Scientist: The target is the large ribosomal subunit protein L7AE from Bacillota, with this sequence: MSSYLNLLGLAIRANKVSLGEETIVHDIRTKQATLVLIANDASSNTKKKLTDKCKSYGIPYKIVDSREEISQAIGKKNRVAVAIKDEGFTKKFLQLIND

The starting design is an 86-residue minibinder: SNPNDSPATRRRKRRLRRYLLRNYSPDQIERLALRFFRGGIDEIVRILREKFGVKTKKELTEWLLDAFDVLEELLEEIRRARRAAQ

The predicted pose of the binder on its target:
Amino acid sequence: MSSYLNLLGLAIRANKVSLGEETIVHDIRTKQATLVLIANDASSNTKKKLTDKCKSYGIPYKIVDSREEISQAIGKKNRVAVAIKDEGFTKKFLQLIND
Amino acid sequence: SNPNDSPATRRRKRRLRRYLLRNYSPDQIERLALRFFRGGIDEIVRILREKFGVKTKKELTEWLLDAFDVLEELLEEIRRARRAAQ
């Protein structure tokens, strides 16, 4: 399992993750989200909606692994996106994803 | 260790690494790390609070990120040592 997926498991346990499209959009708009991770197999409409929101509010985002890998890392089903709500976690996610 | 770590981060990681190596066997560290990476963080949280005096949520977040690195490094070292012994 990739190191960022292990970090995602920790982030959910530390209450630093938002799940669900409505909640994620709310956290983008209120700038509580500090990073949005989007599954590479999310629909084109979902990717466009979330990336447009992130761009509008100055929130970084990354297209990452599949919904299966993300969902497995957080112990949920069929999750295509997550919002990180902590600058420390965000910095480490970006380090792990970018190499 | 990561060359970009602050002195405070390096100090925290060194202290936690030393504590784990003194108090746990390699098998225990491996189980602890694997549980931690799957979100079973309770034992690490207990150690941080009881042995390292971590009290606030902000402090805990910082220490958990440091623990992530320490446990990754230790797990890799333990597995490497086992392969070399086989």

How does it sit on the target?

Colleague: The structures and binding changes here are all computed predictions, not measurements. The binder lies against a mostly helical surface, chiefly through its helix 4. There, F68 nestles among target N6, L7, L10 and K92, L64 meets target L10, L65 covers target G88 and F89, and T61 also rests on F89. Around this largely nonpolar core, binder D69 forms a salt bridge with target K92, E72 hydrogen-bonds to target S3, and K57 lies near target K16.

From the binder's helix 2, F36 touches target L10 and F37 target N6. Binder G39, in the following loop, makes a backbone hydrogen bond to target R13, and I41 in helix 3 leans on that same arginine.

Scientist: What does G40E do, in the loop between helices 2 and 3?

Colleague: It is predicted to leave binding about the same. Neither glycine nor glutamate makes a lasting target contact here. Binder I41 picks up a contact with target L10, without evident benefit, and the starting design remains the running best.

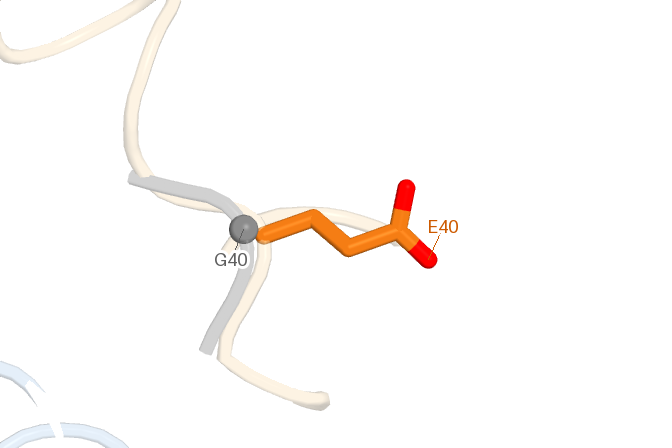
Close-up of G40E, with no target residue near enough to draw; in the close-ups, the old side chain is gray, the new one orange and target residues blue. Dashes in these pictures mark polar contacts in a single prediction; only those that persist from model to model count as bonds in the text.

Scientist: And T61K, in helix 4?

Colleague: That mutation is predicted to weaken binding, so it is dropped. The lysine keeps the contact with target F89 and even adds a salt bridge to target D86. Perhaps confining a long, charged side chain beside an aromatic ring costs more than the bridge repays.

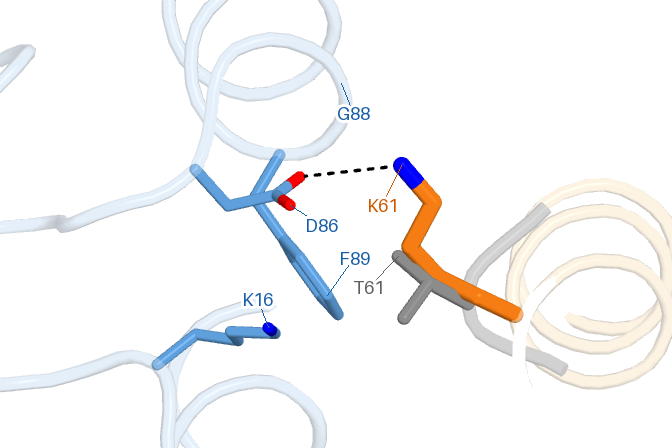
T61K with target K16, D86, G88 and F89.

Scientist: How about L65M, one turn along the helix?

Colleague: It is expected to reduce affinity. Leucine sits against target G88 and F89, whereas the methionine variant cannot be placed reliably on the target. Glycine has no side chain, so G88 may offer a shallow surface that suits branched leucine better than flexible methionine. L65 stays.

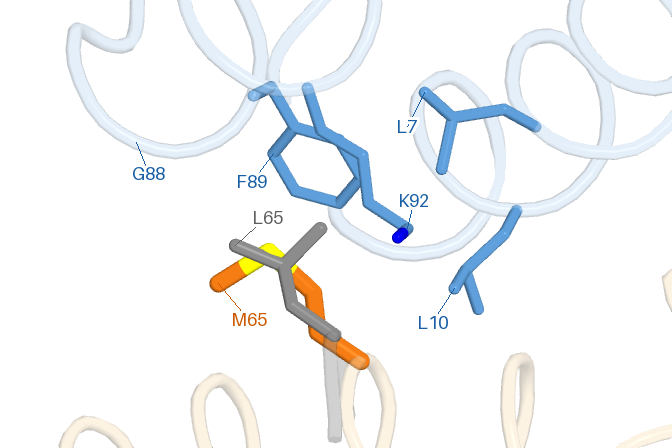
L65M with target L7, L10, G88, F89 and K92.

Scientist: What happens with K57E, earlier in helix 4?

Colleague: This variant is predicted to strengthen binding. The original lysine puts a positive charge close to target K16, while glutamate forms a salt bridge with it. Turning repulsion into attraction is the likely explanation, and the K57E variant becomes the running best.

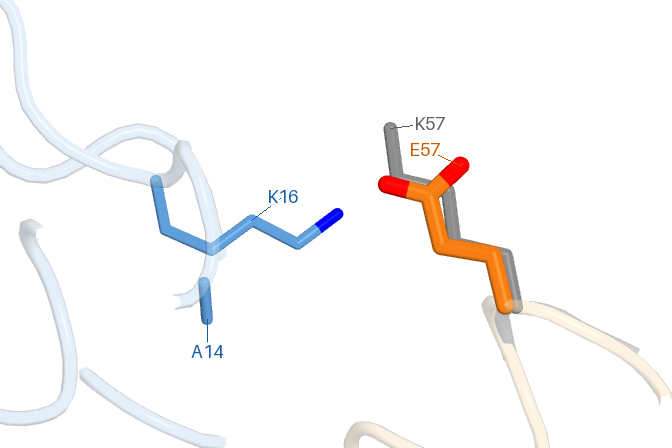
K57E with target A14 and K16.

Scientist: On that background, what about N2S, near the binder's N terminus?

Colleague: It is predicted to be tolerated, with no real gain, and is not kept. Asparagine only grazes target Q95 and serine has no stable partner, which suggests that this fringe contact matters little.

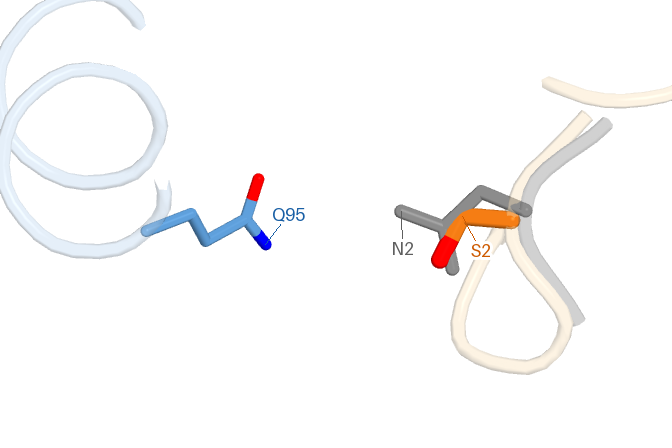
N2S with target Q95.

Scientist: What comes of E57K/L64W, both in helix 4?

Colleague: The pair is predicted to diminish binding sharply. Restoring lysine removes the salt bridge to target K16. Tryptophan keeps leucine's contact with target L10 and extends to target R13 and A14, but touching more residues need not mean fitting better. Its bulk may crowd the site, though its share of the loss is not isolated. The running best is unchanged.

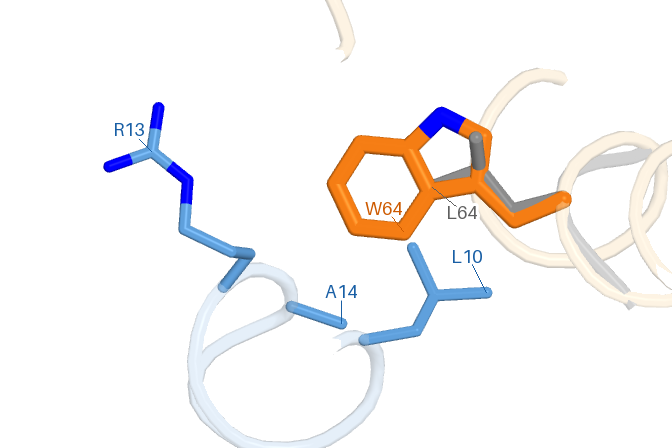
L64W with target L10, R13 and A14.

Scientist: And T61E/L65Y, on the same helix?

Colleague: Together they are predicted to be very damaging, and both are discarded. Threonine and leucine normally share target F89, with leucine also covering G88, but this variant has no dependable bound arrangement. A charge beside the nonpolar patch could be responsible, as could a large ring over the glycine, or both.

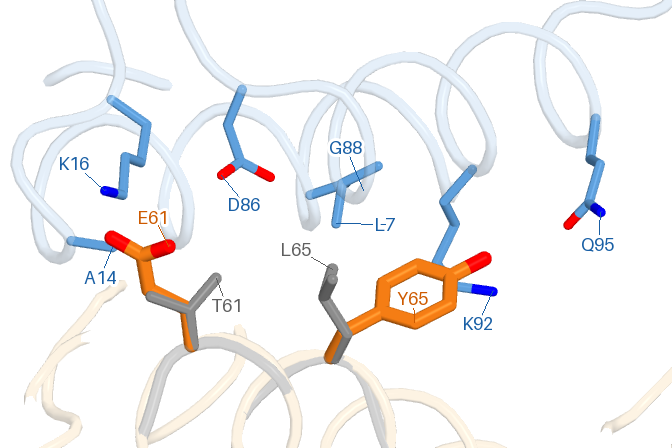
T61E/L65Y laid onto the earlier design's pose, with target L7, A14, K16, D86, G88, K92 and Q95.

Scientist: How does I41F/F68L fare, spanning helices 3 and 4?

Colleague: It is expected to reduce affinity greatly. In the running best, I41 rests on target R13, and F68 reaches target N6, L7, L10, K92 and L96. The variant's placement is too uncertain to assign new contacts. Leucine may underfill the space the ring occupies, and phenylalanine may be too large at 41. Neither is carried forward.

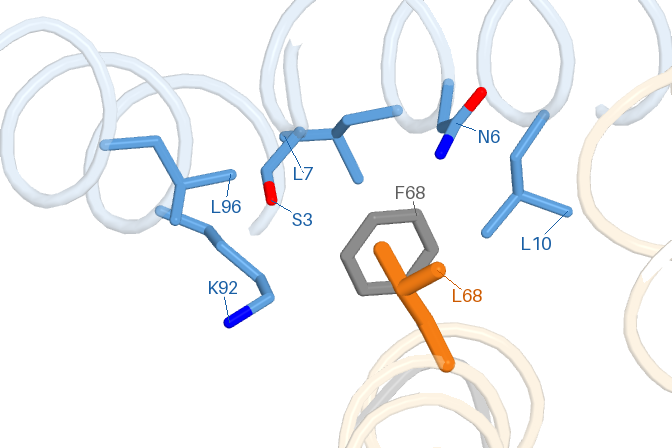
F68L laid onto the earlier design's pose, with target S3, N6, L7, L10, K92 and L96.

Scientist: What about Y19F in helix 1, combined as Y19F/E57K?

Colleague: That is predicted to weaken binding, so the running best stands. Neither aromatic residue at 19 engages the target steadily, while lysine at 57 gives up the bridge to target K16. The lost bridge is the likelier cause, given what K57E does alone.

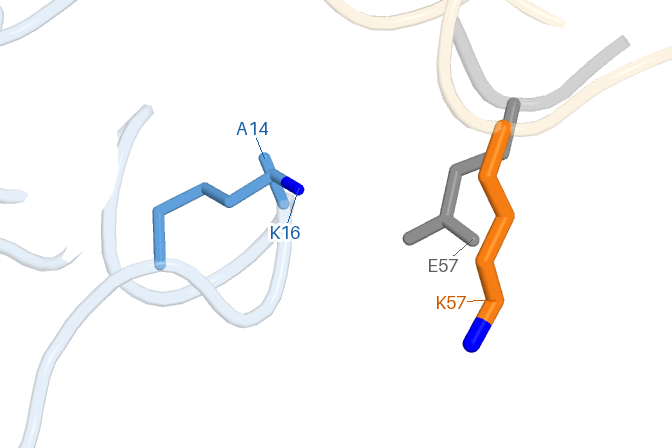
E57K with target A14 and K16.

Scientist: Does R38K, at the end of helix 2, change anything?

Colleague: Predicted binding is essentially unchanged. The mutation preserves the positive charge, and neither side chain holds a contact with the target. Arginine stays.

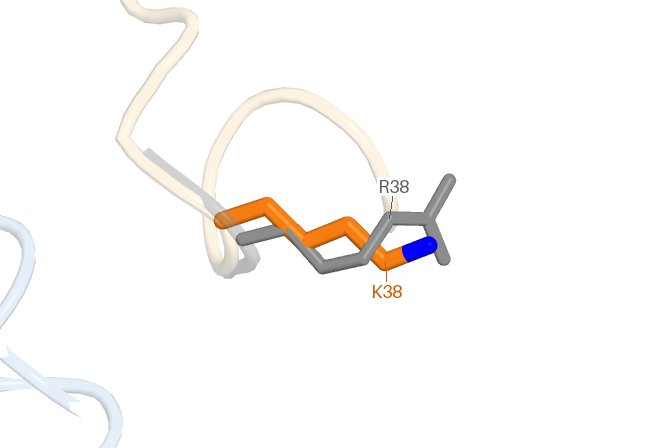
R38K, with no target residue close enough to be drawn.

Scientist: And F37R/F68Y, in helices 2 and 4?

Colleague: This combination is predicted to diminish binding severely and is set aside. Arginine still lies against target N6. Tyrosine retains target L7, L10 and K92 and hydrogen-bonds to the backbone of target S3, but loses the contacts with N6 and L96. Binder E72 also loses its hydrogen bond to S3. The added hydroxyl may shift the ring from its seat, although replacing the aromatic residue at 37 could contribute too.

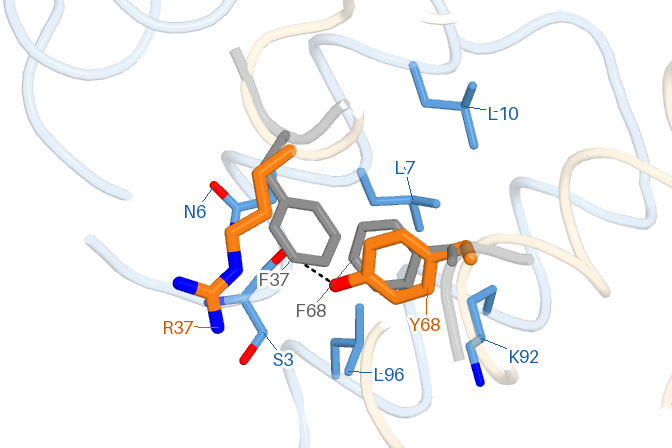
F37R/F68Y with target S3, N6, L7, L10, K92 and L96.

Scientist: What is the outcome for Q28E/E57K?

Colleague: It is expected to reduce affinity, and neither mutation is kept. Position 28, in helix 2, has no persistent target contact as glutamine or glutamate. The salt bridge from 57 to target K16 disappears again, which probably accounts for the decline.

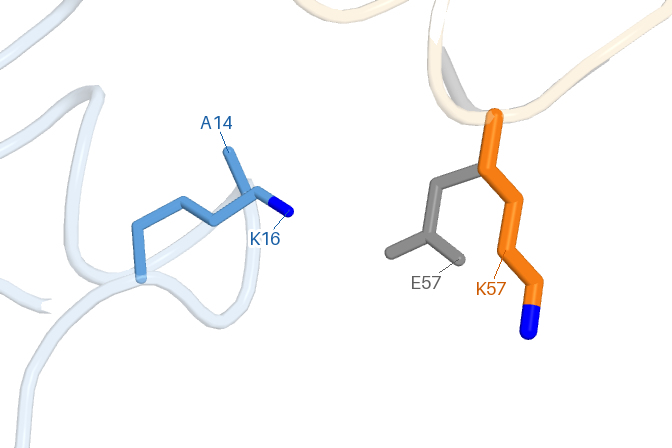
E57K beside target A14 and K16.

Scientist: How about N2M/L65K, in the N-terminal loop and helix 4?

Colleague: The variant is predicted to be highly damaging, leaving the running best as it is. It has no trustworthy bound structure, so its contacts are unknown. Binder N2 only brushes target Q95 and tolerates serine, whereas L65 covers target G88 and F89. I would suspect the charge on that nonpolar patch, though the pair does not isolate it.

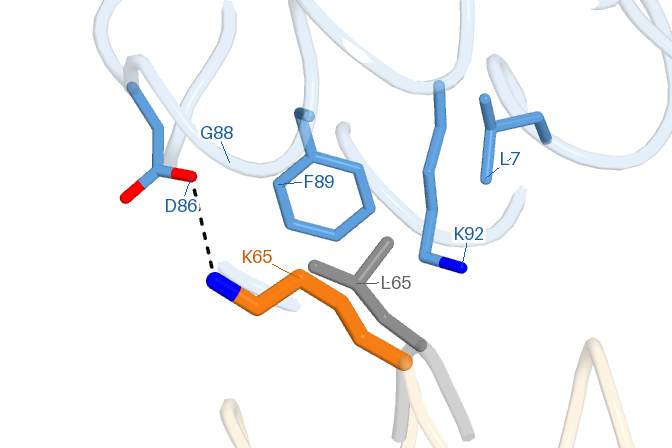
L65K with target L7, D86, G88, F89 and K92.

Scientist: What does F68M do by itself?

Colleague: It is predicted to weaken binding greatly, so F68 is retained. Phenylalanine fits among target N6, L7, L10, K92 and L96, and with methionine no convincing docked arrangement emerges. This single mutation shows that position 68 matters in its own right. Being hydrophobic seems insufficient, and the site probably favors a broad, rigid, nonpolar ring.

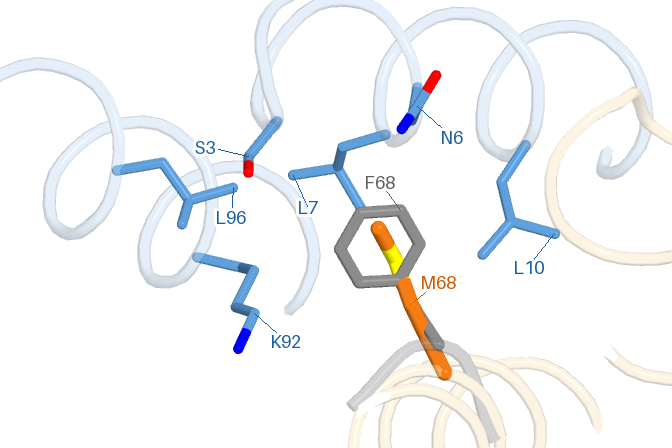
F68M with target S3, N6, L7, L10, K92 and L96.

Scientist: And T61N, also in helix 4?

Colleague: That is predicted to diminish binding, and threonine stays. Asparagine loses the contact with target F89 and only skims target A14 and K16. Since lysine also fares worse here, threonine's compact, branched shape and methyl group may be what suits the space beside the ring.

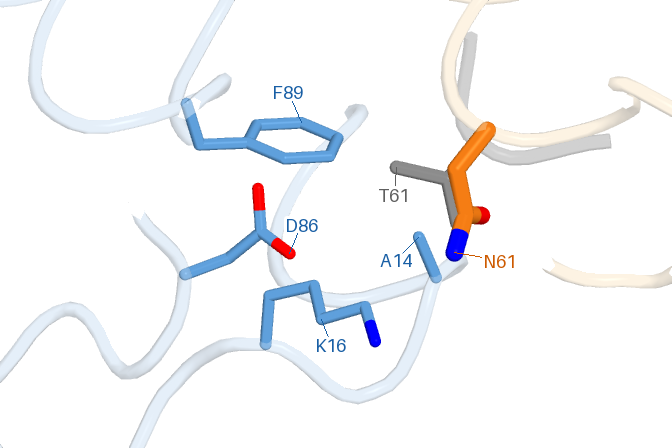
T61N with target A14, K16, D86 and F89.

Scientist: What happens with G39A, in the loop after helix 2?

Colleague: It is predicted to boost binding, making G39A/K57E the running best. Alanine preserves the backbone hydrogen bond to target R13, and binder F37 gains a backbone hydrogen bond to the same residue. Alanine allows fewer backbone conformations than glycine, so it may steady the loop in a shape that receives the arginine.

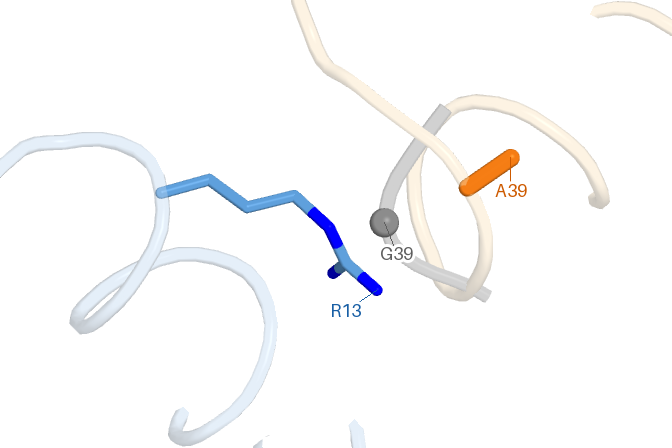
G39A with target R13.

Scientist: How does N4D fare, in the N-terminal loop?

Colleague: No appreciable change in affinity is expected. Neither asparagine nor aspartate settles against the target, so the added charge has no apparent partner there. The mutation is not adopted.

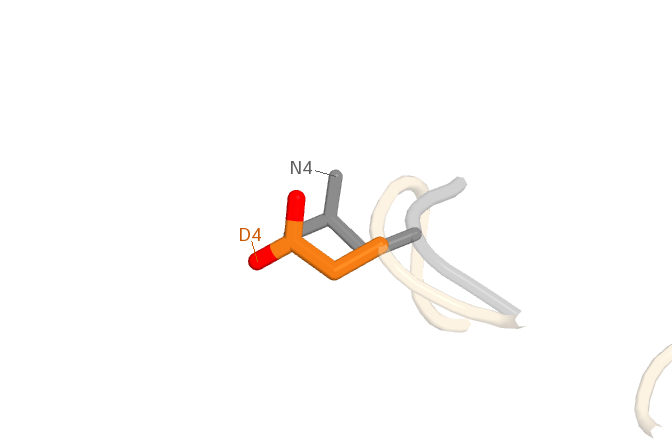
N4D, with no target residue near enough to show.

Scientist: What about G40E/D66A, in the loop before helix 3 and in helix 4?

Colleague: The pair is expected to enhance affinity, and both mutations join the running best. Glycine 40 lightly touches target R13, but glutamate has no steady contact, nor does either residue at 66. The changes appear nearby: binder A39 now meets target G9, I41 reaches target L10, and D42 forms a salt bridge with target R13, while F37 loses its backbone bond to R13.

This suggests that the loop and helix 3 settle differently. G40E alone is neutral on the starting design and D66A has no variant of its own, so neither can take sole credit.

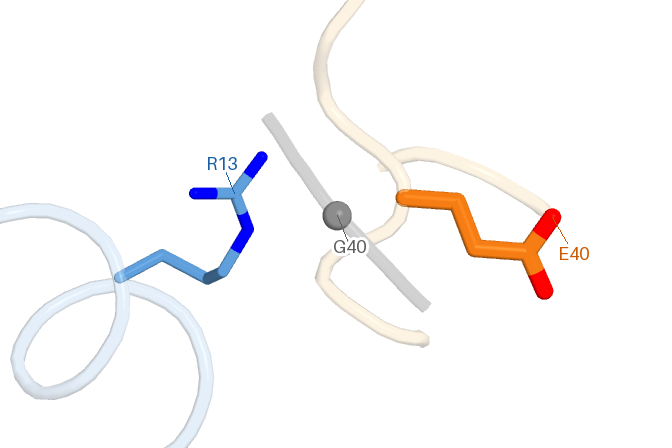
G40E with target R13.

Scientist: And E62A, in helix 4?

Colleague: It is predicted to be tolerated, with binding about level, and is not kept. Although it neighbors binder T61, position 62 makes no sustained target contact with either side chain.

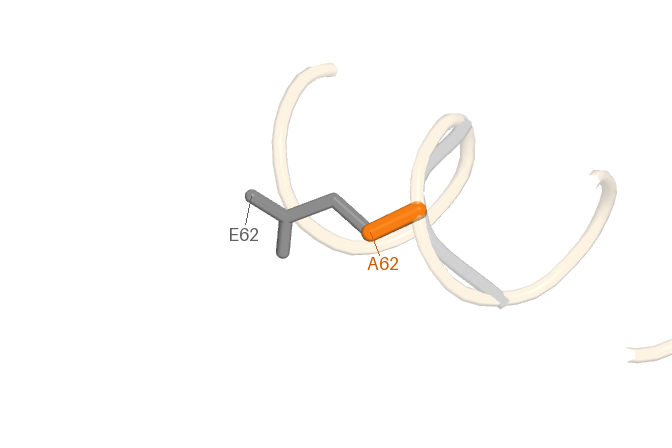
E62A, with no target residue within drawing range.

Scientist: Which design is best overall?

Colleague: It is G39A/G40E/K57E/D66A, which has a confidently modelled interface and is predicted to bind far better than the start. Its sequence is: SNPNDSPATRRRKRRLRRYLLRNYSPDQIERLALRFFRAEIDEIVRILREKFGVKTEKELTEWLLAAFDVLEELLEEIRRARRAAQ

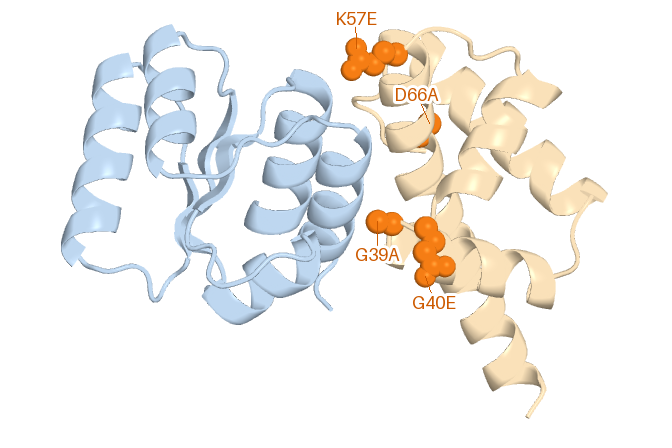
The whole final complex, with the target pale blue, the binder pale orange and the side chains that differ from the start as orange spheres.

Scientist: So what does this target want from a binder?

Colleague: The predictions favor a closely fitted, largely nonpolar face on helix 4: phenylalanine at 68 among target L7, L10, K92 and L96, leucine at 65 over target G88 and F89, threonine at 61 beside F89, and leucine at 64 on target L10. Binder F36, F37 and I41 extend that surface, though the variants do not establish their separate contributions, or that of L64.

Around the core, they favor acidic residues facing the target's positive charges, most clearly glutamate at 57 opposite target K16. The best design also pairs D42 with target R13 and D69 with target K92, and keeps E72 bonded to target S3. In the loop, alanine is preferred to glycine at 39, with its backbone holding target R13, and E40 with A66 appears to help indirectly.

They disfavor lysine at 57, lysine or asparagine at 61, and even methionine at 65 or 68. Combinations that put extra bulk or charge into the core fare especially poorly, while single mutations away from the interface change little. A new salt bridge or hydrogen bond seems most useful where it leaves the fit of the core intact.